# An antibody Fv against the aromatic face of a bacterial cold shock protein

A phenylalanine lying exposed on a β-sheet, where such rings are usually buried, was the most distinctive residue of this site. It sat among other aromatic side chains, bordered by loops bearing lysine and arginine. The target was a bacterial cold shock protein of the CspA family, whose members bind single-stranded nucleic acids.

Target sequence: MAYGTVKFFNQEKGFGFITPDEGGQDVFVHVSAVQGSTLLREGQKVSYEVGQDRRTGKSRAEDVRGA

Starting antibody Fv: VH: QVQLVQSGAEVKKPGSSVKVSCKASGGTSVSKELSWVRQAPGQGLEWMGWIMSRISYTNYAQKFQGRVIITADESSNTAYMELNSLKSEDTAVYYCAKIEFILTESPSGPVYAFFDIWGQGTMVTVSS VL: DIVLTQTPLSLPVSLGDQASISCRSSQSLSDDDGISDVHWYLQKPGQSPKLLIYKTSNRYSGVPDRFSGSGSGTDFTLKISRVEAEDLGVYFCSQEDVILETTFGAGTKLELK

All structures and effects on binding were computed, not measured, and each outcome reflects how a structure prediction model judged the interface. Numbering runs sequentially along each chain and follows no antibody scheme. Binder residues are marked heavy or light, and unmarked residues belong to the target. Each round was compared with the working design, the best obtained up to that point.

## The heavy-chain loops and the aromatic face

The first round made heavy Y57T in CDR-H2. The starting design had no reliable placement on the target, so the tyrosine had no assignable partners. The variant ranked worse. It too lacked a dependable pose, leaving no contacts to explain the cost of exchanging a broad ring for a small side chain.

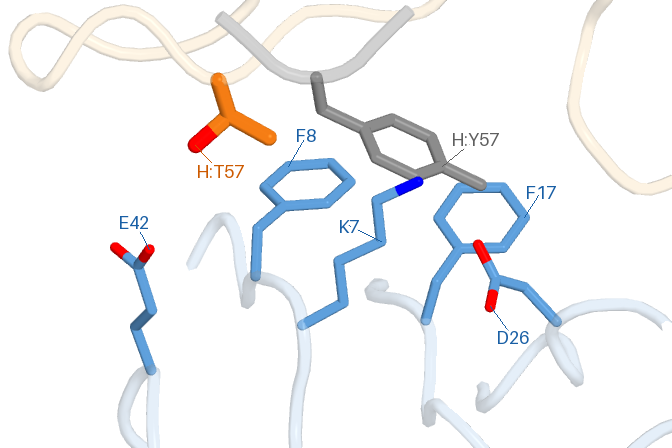
Heavy Y57T near target Lys7, Phe8, Phe17, Asp26 and Glu42, with the old side chain gray, the new one orange and target residues blue. Here and below, any dashes link polar atoms that lie close in one sampled model; a bond that most other predictions lack is treated as absent in the text.

Heavy I55S changed an isoleucine in the same loop, likewise without defined partners. The modelled interaction got stronger, and this variant became the working design. The complex now had a credible pose, in which the serine just grazed Glu42. A small polar residue may have suited this acidic edge better than a branched hydrocarbon, although so light a contact explained little.

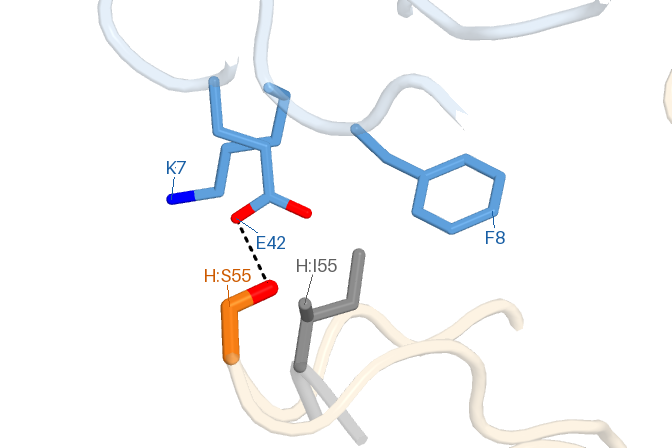
Heavy I55S with target Lys7, Phe8 and Glu42.

Heavy L103A shortened a CDR-H3 leucine that lay against Gly14 and His30. The predicted effect was negative. The binder could no longer be placed reliably. Glycine leaves room for a neighboring side chain to approach the backbone, and alanine was probably too short to fill that space and reach the histidine.

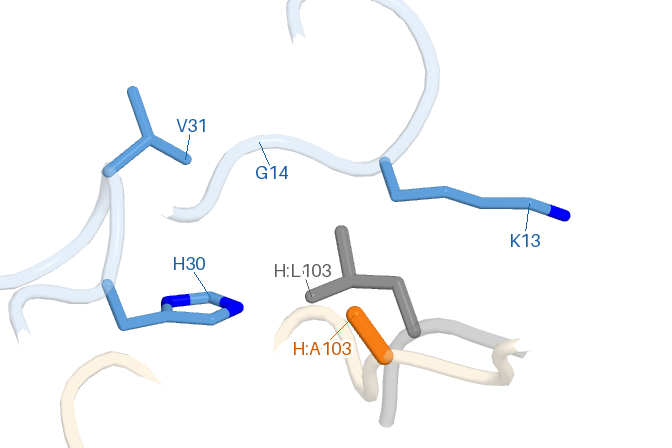
Heavy L103A with target Lys13, Gly14, His30 and Val31.

Heavy F101R replaced a CDR-H3 ring that rested on Lys13 and Phe15. The variant scored far below the working design. Its pose was uncertain. A phenyl ring can contact both an aromatic neighbor and the hydrocarbon stem of a lysine, whereas arginine presumably gave up that fit and brought positive charge close to Lys13.

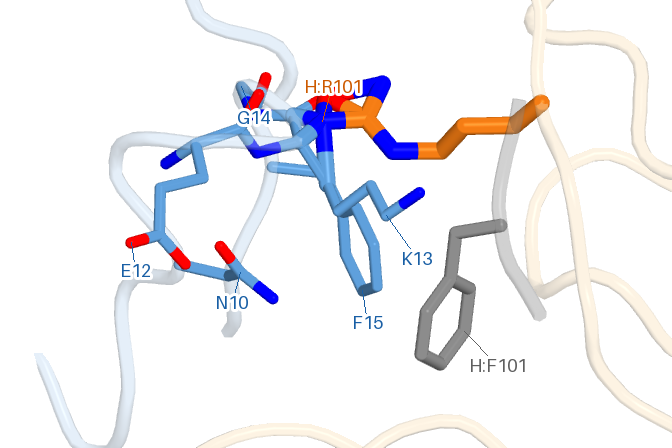
Heavy F101R with target Asn10, Glu12, Lys13, Gly14 and Phe15.

Heavy S53L enlarged a CDR-H2 serine that had no consistent partner on the target. The substitution was computed to be unfavorable. No trustworthy pose remained, so the cause was unclear, though leucine may have crowded the loop or its approach to Phe8.

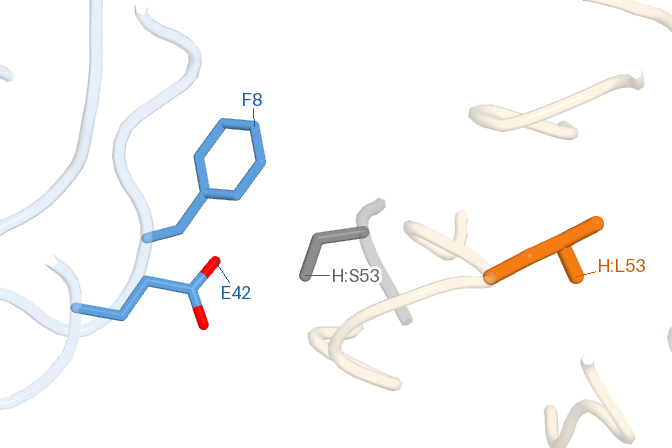
Heavy S53L, laid onto the earlier design's pose, with target Phe8 and Glu42.

## The light-chain loops and their heavy-chain neighbors

Light I99Q altered a CDR-L3 isoleucine in contact with Phe17 and Lys58. The variant ranked better and was carried forward, joining heavy I55S in the working design. The glutamine lay against Gln25 instead. This position apparently bordered the aromatic patch and its polar rim, where a flexible amide may have been easier to accommodate.

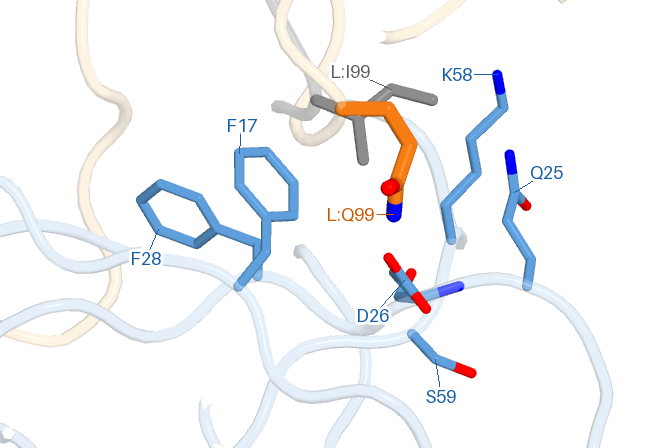
Light I99Q with target Phe17, Gln25, Asp26, Phe28, Lys58 and Ser59.

Light D32R reversed the charge of a CDR-L1 aspartate that formed a salt bridge with Arg54. The modelled interaction got weaker. The new arginine only brushed Arg54, as might be expected when an attractive pair was replaced by like charges.

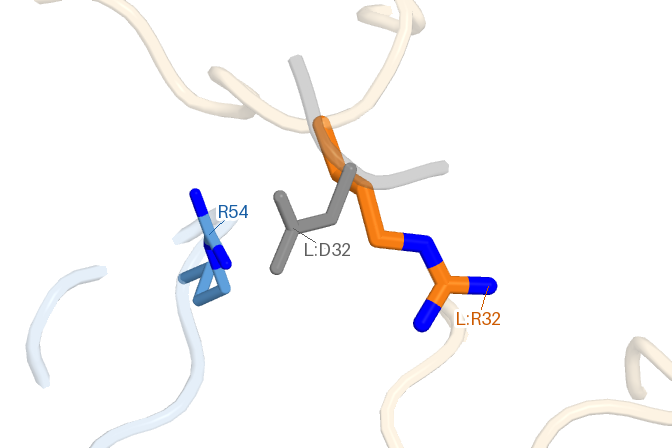
Light D32R with target Arg54.

Heavy V111I added a methylene group to a CDR-H3 valine seated against Phe28. The variant scored level with the working design and was not retained. The isoleucine reached Phe15 as well as Phe28, its backbone hydrogen-bonded to Arg55, and light Glu96 gained a salt bridge with that arginine. These added contacts did not translate into a predicted gain.

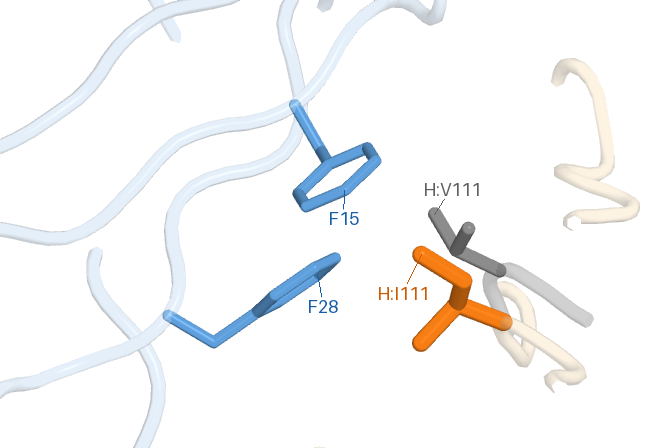
Heavy V111I with target Phe15 and Phe28.

Heavy W50I + light L100V shrank a CDR-H2 tryptophan that leaned on Phe17 and a CDR-L3 leucine that touched Phe15 and Phe17. The predicted effect was strongly negative. The isoleucine found no stable partner, the valine scarcely reached Phe17, and heavy Tyr57 lost its hydrogen bond to Asp26. New contacts from heavy Ser53 to Phe8 and from light Glu101 to Lys58 did not compensate. The exposed rings had probably lost their cover, but the blame could not be divided between the substitutions.

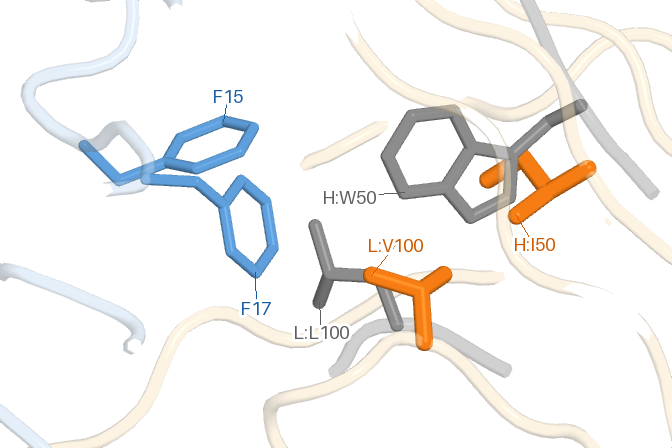
Heavy W50I + light L100V with target Phe15 and Phe17.

## Where CDR-H2 met Lys7, Phe8 and Asp26

Heavy Y57H replaced a tyrosine that spanned Lys7, Phe8 and Phe17 and hydrogen-bonded to Asp26. The variant ranked worse. Histidine stayed against Lys7 and Phe8 and formed hydrogen bonds with the Lys7 backbone and Glu42, but it reached neither Phe17 nor Asp26. Heavy Trp50 and heavy Ser53 met Phe8, while the salt bridge from heavy Glu100 to Lys13 and the contact of light Gln99 with Gln25 disappeared. Tyrosine's length and terminal hydroxyl seemed to matter, which would also fit the threonine result.

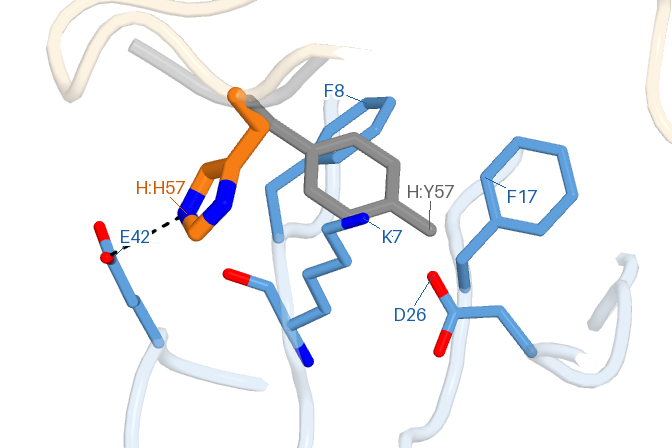
Heavy Y57H with target Lys7, Phe8, Phe17, Asp26 and Glu42.

Heavy Y57H + light E101Q repeated that substitution and neutralized a CDR-L3 glutamate that had only marginal contact with Gln25. The pair scored far below the working design. It yielded no reliable pose. Because histidine alone had cost less, the glutamine appeared to add to the penalty, perhaps by removing negative charge opposite a basic surface. The glutamate's faint direct contact did not account for it.

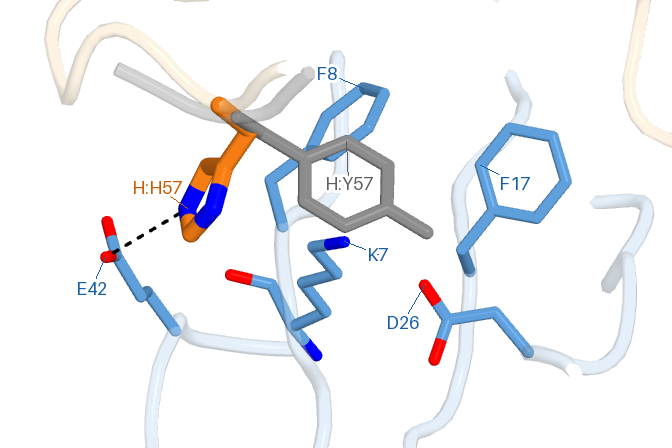
Heavy Y57H, from the paired variant, with target Lys7, Phe8, Phe17, Asp26 and Glu42.

## The basic segment from Arg54 to Arg60

Heavy G109K placed a long, charged side chain on a CDR-H3 glycine whose backbone hydrogen-bonded to Arg60. This was computed to be highly unfavorable. The lysine made no lasting contact. Heavy Pro110 now met Phe28 and His30, but heavy Leu103 and heavy Thr104 both let go of His30, and heavy Glu100 lost Lys13. The loop seemed to have rearranged, possibly because a cation was poorly tolerated near Arg60.

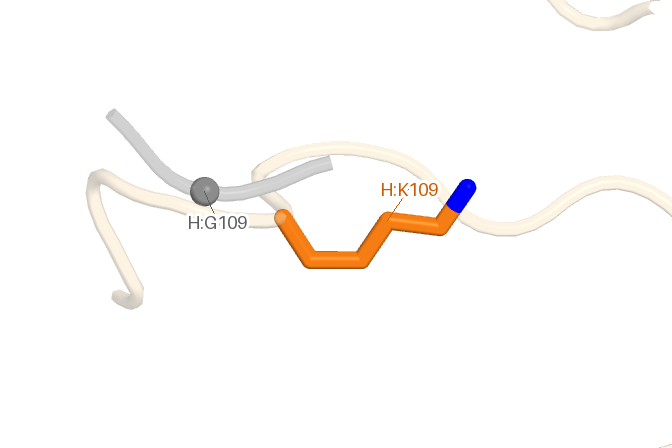
Heavy G109K, with no target residue close enough to be drawn.

Light D97E lengthened a CDR-L3 aspartate that lay against Lys58 and formed a salt bridge with it. The modelled interaction got much weaker. Glutamate kept the salt bridge but rested on Thr56, while light Gln99 lost Gln25 and light Leu100 lost Phe17. With the charge unchanged, the extra methylene had probably displaced the loop.

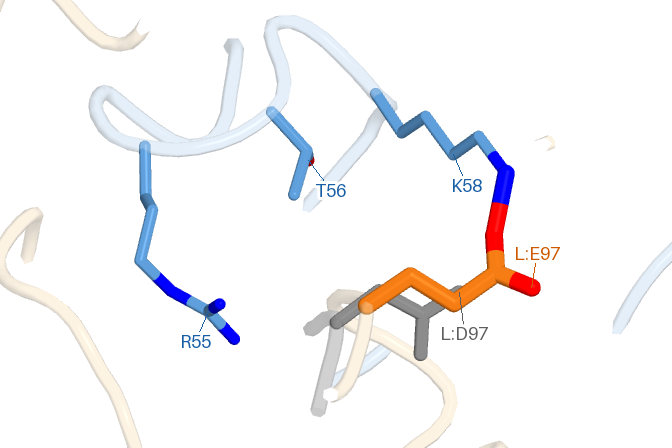
Light D97E with target Arg55, Thr56 and Lys58.

Heavy G109P + P110S moved a proline one position earlier in CDR-H3. The glycine had provided the backbone hydrogen bond to Arg60, and the original proline had hardly touched Arg55. The variant ranked far better and became the working design. Heavy Pro109 kept the Arg60 bond and settled against His30, to which the backbone of heavy Ser110 also hydrogen-bonded. Arg55 gained a contact with heavy Tyr112 and a salt bridge with light Glu96, though it lost light Leu29. The links from heavy Glu100 to Lys13 and from heavy Pro107 to Arg60 also lapsed.

Proline restricts the backbone and has no amide hydrogen, so moving it may have stiffened the loop in a useful shape while freeing a donor at heavy position 110. Neither substitution was tested alone, and the credit belonged to the pair.

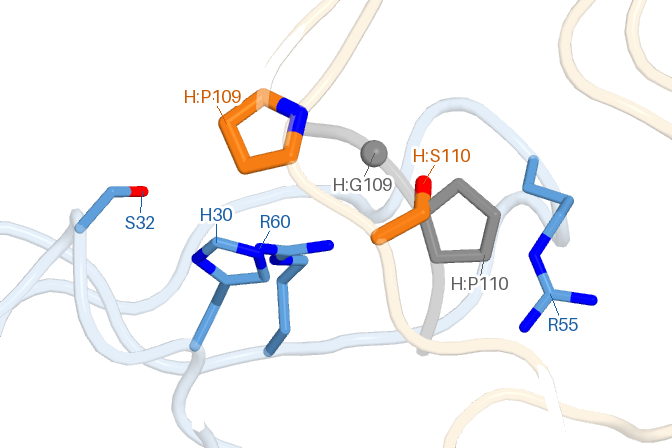
Heavy G109P + P110S with target His30, Ser32, Arg55 and Arg60.

## The surroundings of Phe15

Heavy F101Y added a hydroxyl to the ring lying on Lys13 and Phe15. The predicted effect was negative. Tyrosine kept both partners, while heavy Ser53 gained contact with Phe8 and heavy Ser55 a hydrogen bond to Glu42. These contacts did not explain the decline, although a hydroxyl without a bonding partner might have carried a cost.

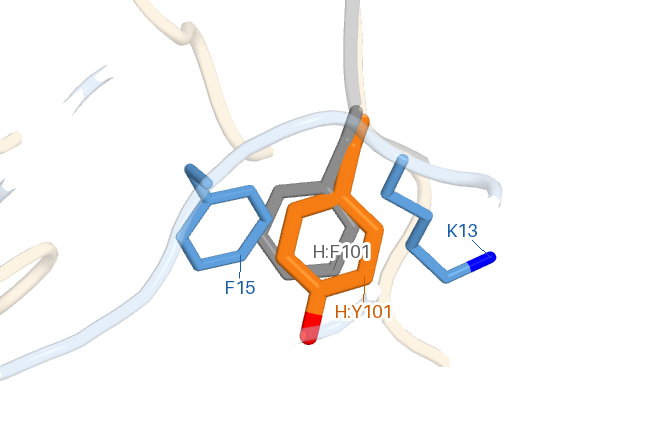
Heavy F101Y with target Lys13 and Phe15.

Heavy F101Y + S108Y combined the same substitution with a larger residue at a CDR-H3 serine that touched Arg54. The predicted effect was about neutral, and the working design stayed. Heavy Tyr101 held the same partners. Heavy Tyr108 spread across Asp53, Arg54 and Arg60, hydrogen-bonding to the Arg54 backbone and to Arg60, and heavy Ser110 gained a hydrogen bond to Arg55. Since heavy F101Y alone was unfavorable, the second tyrosine appeared to offset it, plausibly because aromatic rings pair well with arginine.

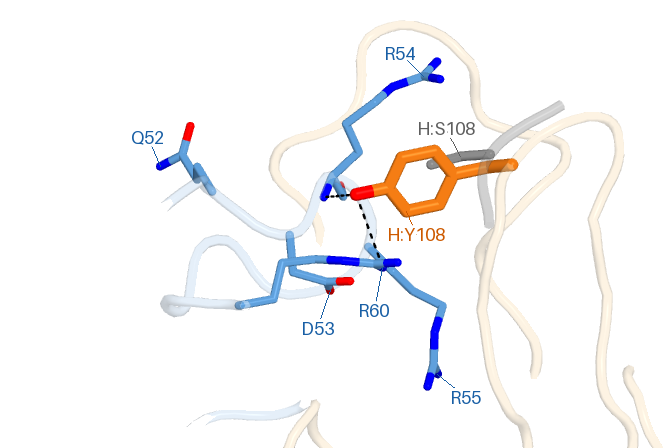
Heavy S108Y, from the paired variant, with target Gln52, Asp53, Arg54, Arg55 and Arg60.

Heavy F101Y + V111I changed the ring on Lys13 and Phe15 together with the valine, which by now touched Phe15 and Phe28 and bonded to Arg55 through its backbone. The variant scored below the working design. Both positions kept their contacts, heavy Ser53 met Phe8, and light Val98 lost Lys58. The result resembled heavy F101Y alone, consistent with isoleucine again offering no advantage.

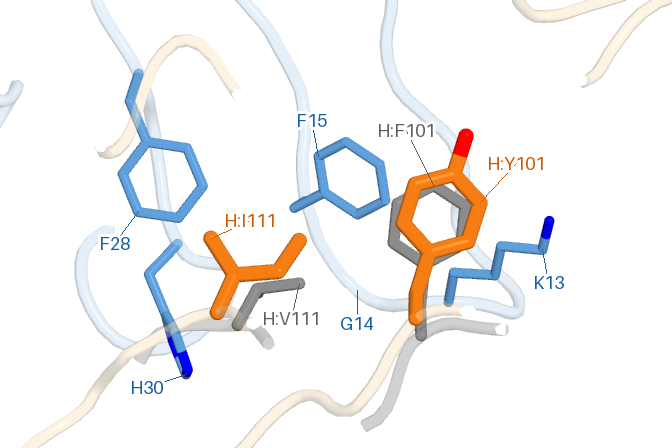
Heavy F101Y + V111I with target Lys13, Gly14, Phe15, Phe28 and His30.

Light L100P put proline in place of the CDR-L3 leucine resting on Phe15. The variant ranked far worse. Proline only skimmed the ring, and the losses extended to the salt bridges from light Asp32 to Arg54 and from light Glu96 to Arg55, as well as the backbone bond from heavy Val111 to Arg55. Shorter reach and a constrained backbone probably combined to shift the binder away from the basic loop.

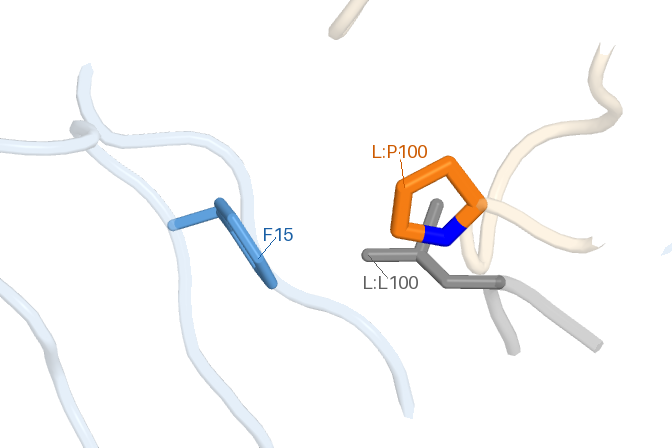
Light L100P with target Phe15.

## The interface as a whole

The best design carried heavy I55S, heavy G109P + P110S and light I99Q. It ranked far better than the start and had a confidently predicted interface.

Final sequence: VH: QVQLVQSGAEVKKPGSSVKVSCKASGGTSVSKELSWVRQAPGQGLEWMGWIMSRSSYTNYAQKFQGRVIITADESSNTAYMELNSLKSEDTAVYYCAKIEFILTESPSPSVYAFFDIWGQGTMVTVSS VL: DIVLTQTPLSLPVSLGDQASISCRSSQSLSDDDGISDVHWYLQKPGQSPKLLIYKTSNRYSGVPDRFSGSGSGTDFTLKISRVEAEDLGVYFCSQEDVQLETTFGAGTKLELK

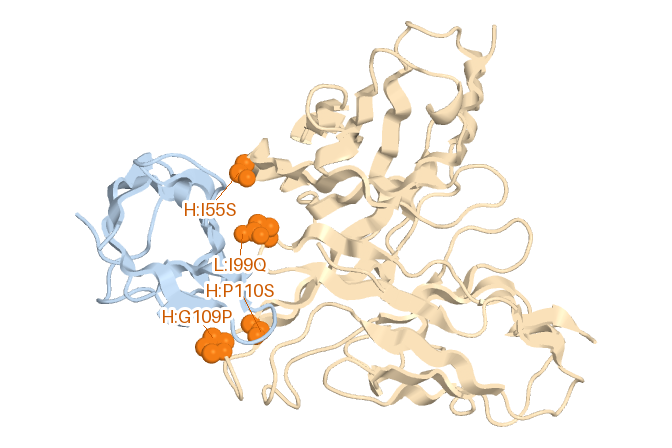
The final complex, with the target pale blue, the binder pale orange and side chains that differ from the start as orange spheres.

The predictions favored broad hydrophobic cover of the target's exposed rings. Phe15 was met by heavy Met52, heavy Phe101, heavy Val111 and light Leu100, Phe17 by heavy Trp50 and heavy Tyr57, and Phe28 by heavy Val111 and light Val98. Tyrosine was preferred at heavy 57, where it also reached Phe8 and Asp26, and phenylalanine at heavy 101. At the rim, the models favored polar residues, with serine at heavy 55 and glutamine at light 99.

Around His30, they favored leucine at heavy 103 and the proline–serine pair at heavy 109 and 110, with backbone hydrogen bonds to His30 and Arg60. The basic loop was matched by acids on the light chain: light Asp32 for Arg54, light Glu96 for Arg55 and light Asp97 for Lys58, where the shorter acid was preferred. Tyrosine at heavy 108 remained a possibility that was never tested alone.

The predictions argued against new positive charges near Lys13, Arg54 or Arg60, smaller residues over the aromatic face, leucine at heavy 53 and proline at light 100. Throughout, extra contacts were not enough to improve predicted binding, and the favored design kept the aromatic face, His30 and the basic loop engaged together.